A glutamate with two tyrosines and a histidine among its neighbours marks this largely helical site on a carboxymuconolactone decarboxylase-like domain-containing protein from Gammaproteobacteria. The binder is a nanobody, numbered sequentially rather than by an antibody scheme. All structures and effects on binding come from a computer model's assessment of the interface, not from measurement.

Target sequence: MNDDEKTRDYNKAVAAFAKRYLPYKQPLLKTIENFSPELADVVIRHGLYEIWEEMTPLLSYRDKEIATLAALITDNTVMKEITAHTENCLIQGMSKKEVLEILTVLTLYIGVPKIINVMDAVKQAFENYDQHIKNKG

Starting nanobody: EVQLVESGGGLVQPGGSLTLSCAASGSTVSKYPFAWYRQAPGKKRELVAGIASEGTAAYMDSVKGRFTISRDNAKNSVYLQMNSLRAEDTAVYYCAASDSEISLFQYWGQGTLVTVSS

That glutamate, target E87, hydrogen-bonds to the backbone of L104 in the binder's CDR3. CDR2 lies against target P27 and K30, and the framework meets the target's C-terminal end. Each design is compared with the parent sequence, the best one so far, and all mutations are in the binder.

## Design 1: positions 56 and 101

T56→S/E101→D ranks better and becomes the parent sequence. Binder S56 keeps the threonine's contact with target K30. D101 in CDR3 grazes target Q26, L28 and T31, where the glutamate grazed only L28. Both side chains shrink, but the contacts do not reveal which mutation helps.

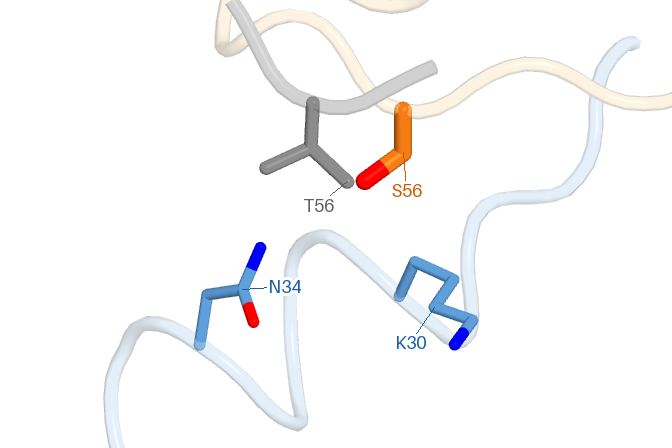
T56→S near target K30 and N34, with the old side chain gray, the new one orange and target residues blue. In every panel, a dashed line is a polar contact in that particular model; the text follows the consensus of the predictions, so the two can differ.

## Design 2: positions 102 and 103

I102→E/S103→Y is predicted to be very damaging, leaving no reliable pose. Binder I102 had rested against target L28, K80, E81 and A84, while S103 made only glancing contacts. A carboxylate beside target E81 is plausibly repelled, though the tyrosine may contribute.

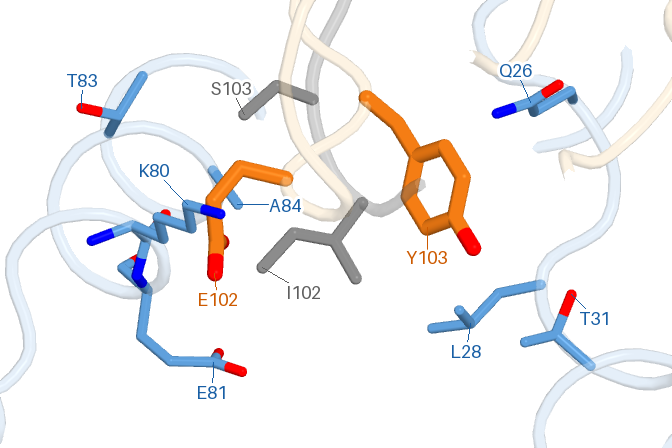
I102→E/S103→Y overlaid on the parent's pose, near target L28, K80, E81 and A84.

## Design 3: positions 102 and 106

I102→L/Q106→G is predicted to be harmless, but brings no gain and is not kept. Leucine retains the backbone hydrogen bond to target K25 and contact with K80 and E81, losing L28 and A84. Binder Q106 was only lightly engaged. The pose shifts, and framework R45 trades target Q131 for N135.

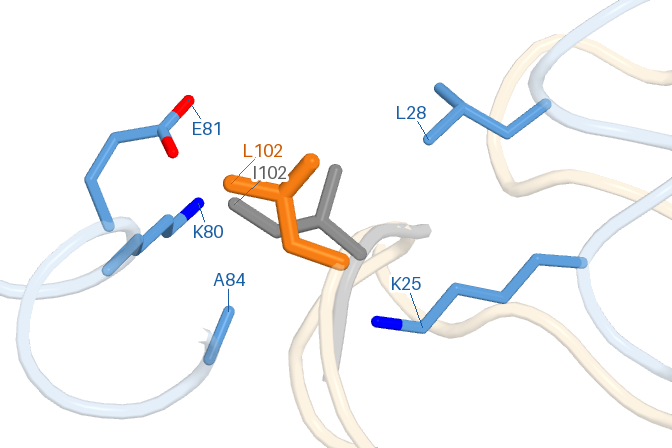
I102→L among target K25, L28, K80, E81 and A84.

## Design 4: position 104

With L104→R, the nanobody is expected to be a much weaker binder, and it cannot be placed confidently. The leucine had nestled among target K25, E87, N128, Y129 and H132. This pocket seems to reject a long, charged side chain despite the nearby glutamate.

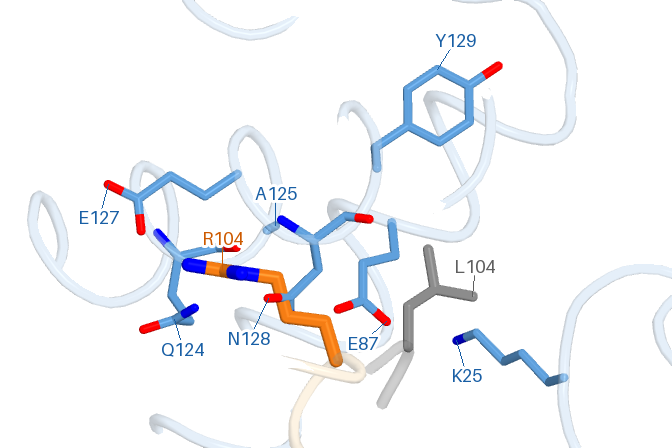
L104→R overlaid on the parent's pose, near target K25, E87, N128 and Y129.

## Design 5: positions 54 and 102

E54→D/I102→W is predicted to be tolerated, ranking about level, and the parent sequence stays. In CDR2, the shorter acid keeps a hydrogen bond to target N34 but loses T31. Of the isoleucine's contacts, tryptophan retains only target L28. The contacts do not explain why these losses cost so little.

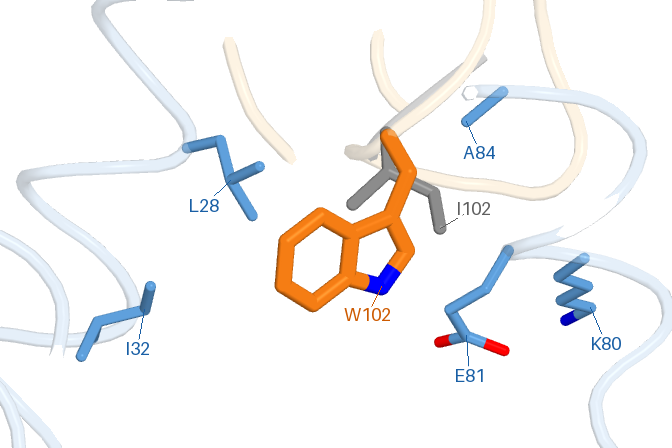
I102→W beside target L28, I32, K80, E81 and A84.

## Design 6: positions 58 and 103

A58→V/S103→Y ranks worse. Valine meets target P27 as alanine did, and tyrosine presses on K80, T83 and E87, which serine only brushed. Binder M60 and W108 lose target P23 and Q131, respectively, so the extra bulk may disturb the fit elsewhere.

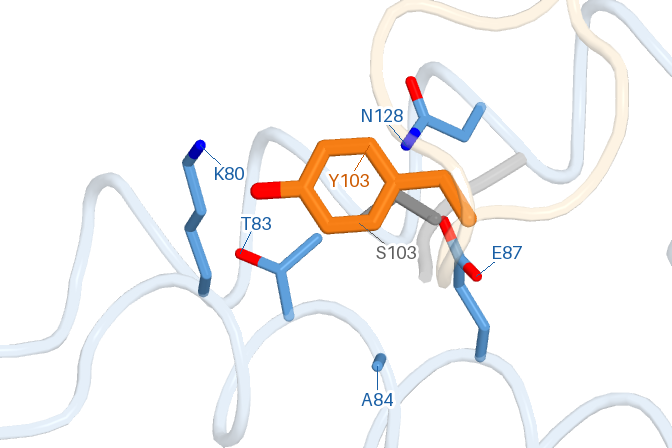
S103→Y beside target K80, T83, A84 and E87.

## Design 7: position 104

The modelled interface deteriorates sharply with L104→N, and no dependable pose remains. Asparagine is close to leucine in size but polar, suggesting that the pocket by target Y129 and H132 needs a hydrophobic occupant.

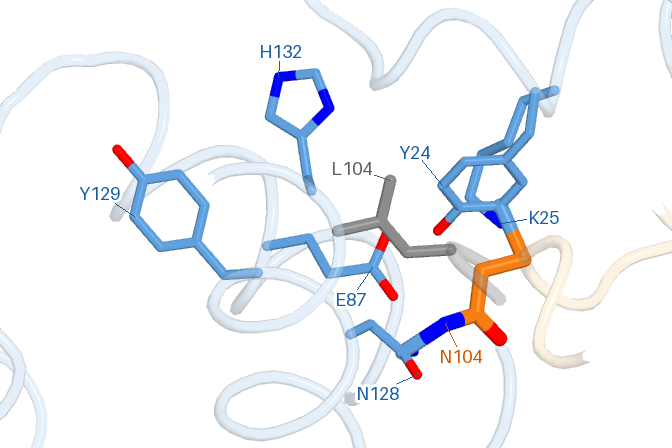
L104→N among target Y24, E87, N128, Y129 and H132.

## Design 8: position 58

A58→G is predicted to be helpful and joins the parent sequence. Without its methyl group, this CDR2 residue only skims target P27, while binder S56 now settles against that proline. Glycine may give the loop room or flexibility to seat better.

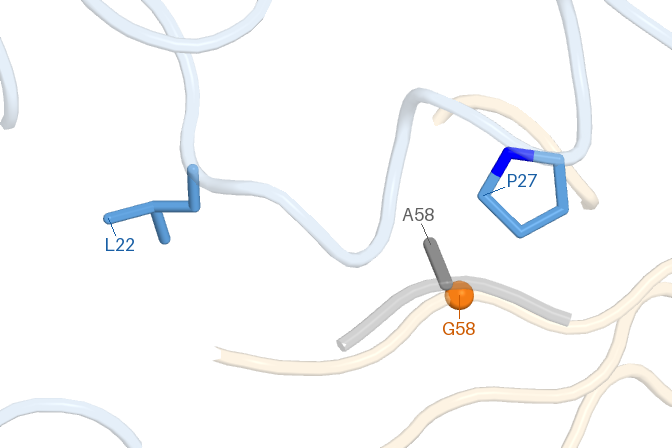
A58→G near target L22 and P27.

## Design 9: positions 59 and 104

Y59→F/L104→F ranks far worse, with no trustworthy pose. Binder Y59 had hardly reached target P23, whereas L104 was surrounded by Y24, E87, N128, Y129 and H132. An oversized ring in that pocket is the likelier cause, though it is not tested alone.

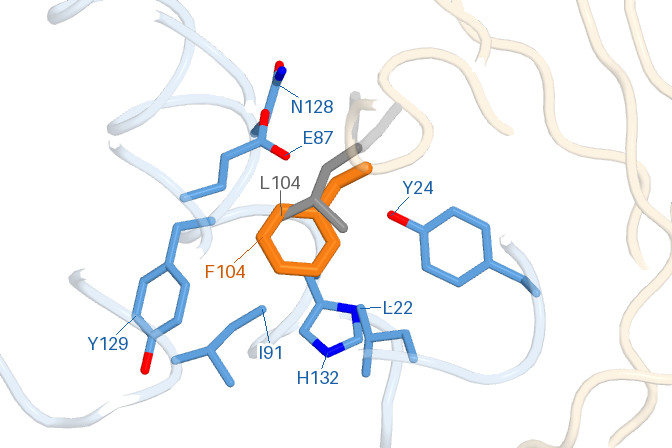
L104→F among target Y24, E87, I91, Y129 and H132.

## Design 10: positions 102 and 106

I102→L/Q106→V is predicted to be very harmful. Leucine keeps target K25 and L28 but loses K80, E81 and A84, and valine exchanges target Q124 for Q131. As the pose moves, framework Y37 and Q39 lose hydrogen bonds. Since design 3 tolerated L102, the valine or the changed background may be responsible.

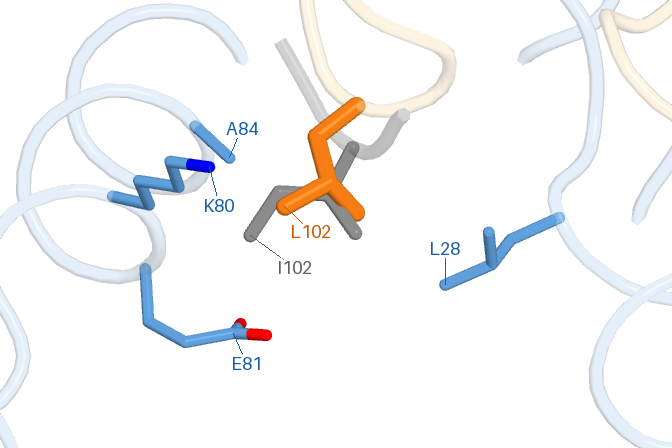
I102→L near target L28, K80, E81 and A84.

## Design 11: positions 54 and 105

E54→I/F105→E is expected to give a much weaker binder. Isoleucine still touches target T31 but cannot form the glutamate's hydrogen bond. In CDR3, E105 gains one to target Y24, yet replacing a ring with a partly buried charge may cost more than that bond returns.

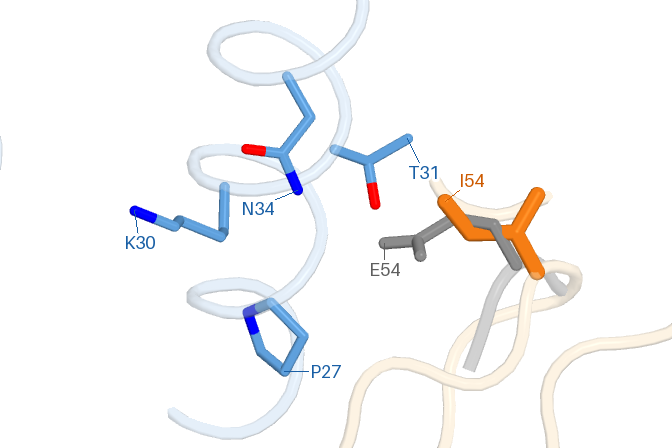
E54→I near target P27, K30, T31 and N34.

## Design 12: positions 58 and 100

With G58→Q/S100→W, the modelled interface deteriorates greatly. Faint contacts become firmer, with glutamine on target Q26 and P27 and tryptophan on K80. However, binder E54 loses its hydrogen bond to target T31 and binder S56 leaves P27, as though the added bulk props CDR2 away.

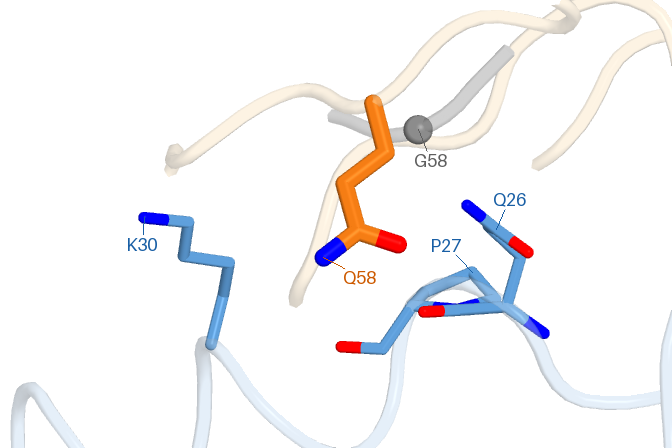
G58→Q beside target Q26, P27 and K30.

## Design 13: positions 50 and 105

G50→S/F105→Y is predicted to be advantageous, and both mutations enter the parent sequence. Where glycine grazed target P27, serine hydrogen-bonds to the backbone of Y24. Binder Y105 gives up the phenylalanine's packing on Y24 and just brushes target N128, while framework Q39 gains target G137. The new bond is a plausible cause, but neither mutation is isolated.

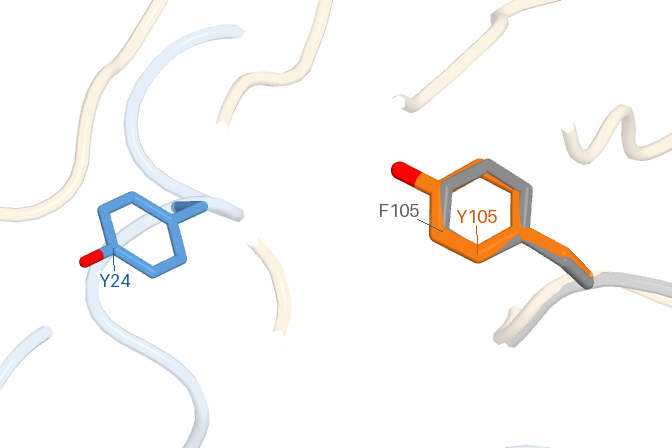
F105→Y beside target Y24.

## Design 14: positions 102 and 105

I102→L/Y105→L ranks far worse and yields no reliable placement. Binder I102 had bridged target L28 and the K80–A84 stretch, while Y105 scarcely met the target. Leucine at 102 was tolerated once, so the ring at 105 may help shape CDR3.

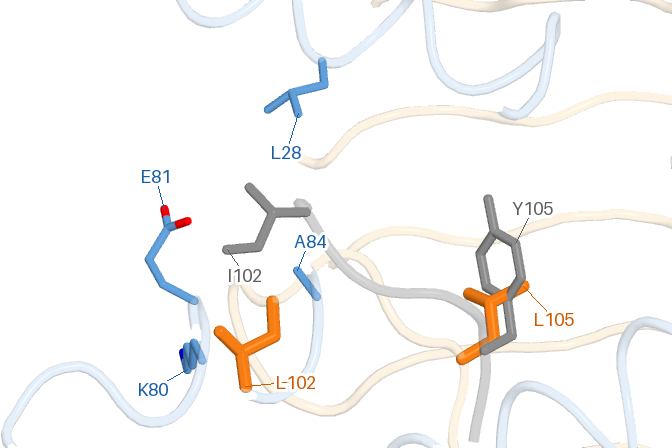
I102→L/Y105→L overlaid on the parent's pose, near target L28, K80, E81 and A84.

## Design 15: positions 59 and 104

Y59→A/L104→P is predicted to be severely damaging, and the pose becomes uncertain. Proline lacks the amide hydrogen that L104 probably donates to target E87. Binder Y59 had no consistent target contact, though it could support the nanobody's fold.

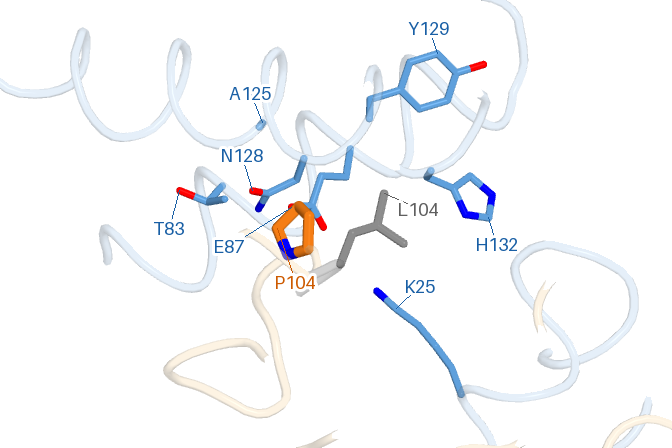
L104→P overlaid on the parent's pose, near target E87, N128, Y129 and H132.

## Design 16: positions 54 and 56

E54→L/S56→K is expected to make a far weaker binder. Leucine stays against target T31 without the hydrogen bond, and lysine leaves target P27 to lie on K30 and N34, possibly repelled by K30's like charge. Framework Y37 and Q39 also lose hydrogen bonds.

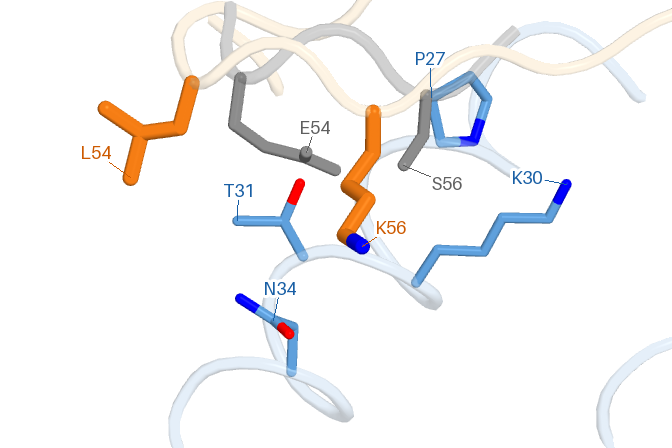
E54→L/S56→K beside target P27, K30, T31 and N34.

## Design 17: positions 59 and 104

Y59→R/L104→I ranks much worse. Position 59 still makes no consistent contact. Isoleucine keeps the leucine's partners and adds target Y24, K25 and I91, but the nanobody shifts, breaking framework hydrogen bonds to target H132 and K134. Branching nearer the backbone may fill the pocket at the framework's expense, although the arginine could also matter.

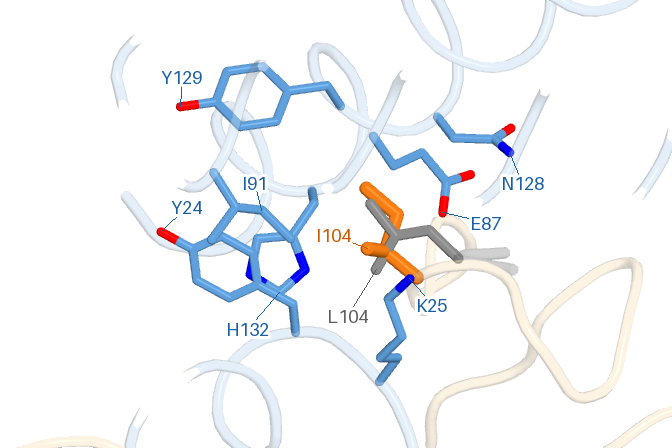
L104→I among target Y24, K25, E87, I91, Y129 and H132.

## Design 18: positions 99 and 102

D99→W/I102→K is predicted to be highly damaging, with no credible pose. The backbone of binder D99 had bonded to target K80, which I102 also touched. Lysine would bring a like charge to K80, and tryptophan may distort CDR3.

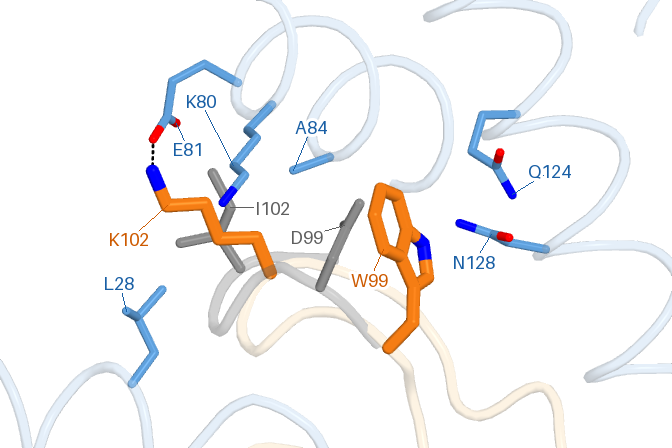
D99→W/I102→K overlaid on the parent's pose, near target L28, K80, E81 and A84.

## What the target favors

The best sequence is design 13, carrying G50→S/T56→S/A58→G/E101→D/F105→Y. It ranks far better than the start, and its interface is predicted with moderate confidence.

Final nanobody: EVQLVESGGGLVQPGGSLTLSCAASGSTVSKYPFAWYRQAPGKKRELVASIASEGSAGYMDSVKGRFTISRDNAKNSVYLQMNSLRAEDTAVYYCAASDSDISLYQYWGQGTLVTVSS

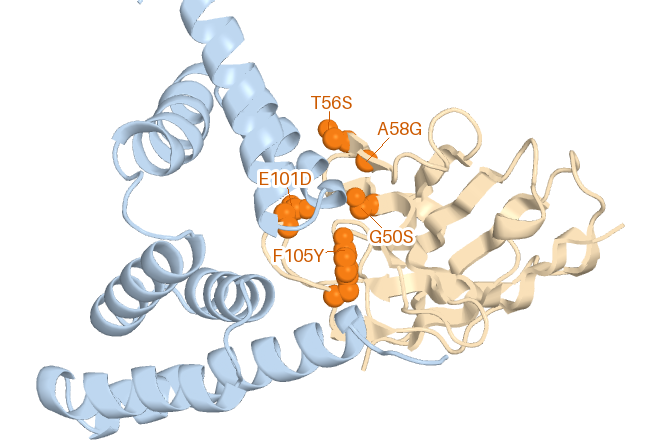
The final complex, with the target pale blue, the binder pale orange and side chains that differ from the start as orange spheres.

The predictions favor leucine at binder position 104, with its side chain against target N128, Y129 and H132 and its backbone bonded to E87. Every replacement ranks far worse, though only arginine and asparagine are tested alone. Binder position 102 suits a hydrophobic residue facing target L28: isoleucine is the safest, while leucine and tryptophan are each tolerated in one pairing. An aromatic residue appears preferable at 105.

Along the target's Y24–N34 stretch, the predictions favor small binder residues (S50, S56 and G58) and an acid at 54 that can hydrogen-bond to target T31 or N34. Framework Y37, Q39, R45 and W108 complete the interface at the target's C-terminal end.

Judging mostly from paired mutations, the things to avoid are charge at 102, 104 or 105, bulk at 58, and a hydrophobic residue at 54. Extra local packing also tends to rank poorly when it comes with the loss of established CDR2 or framework contacts.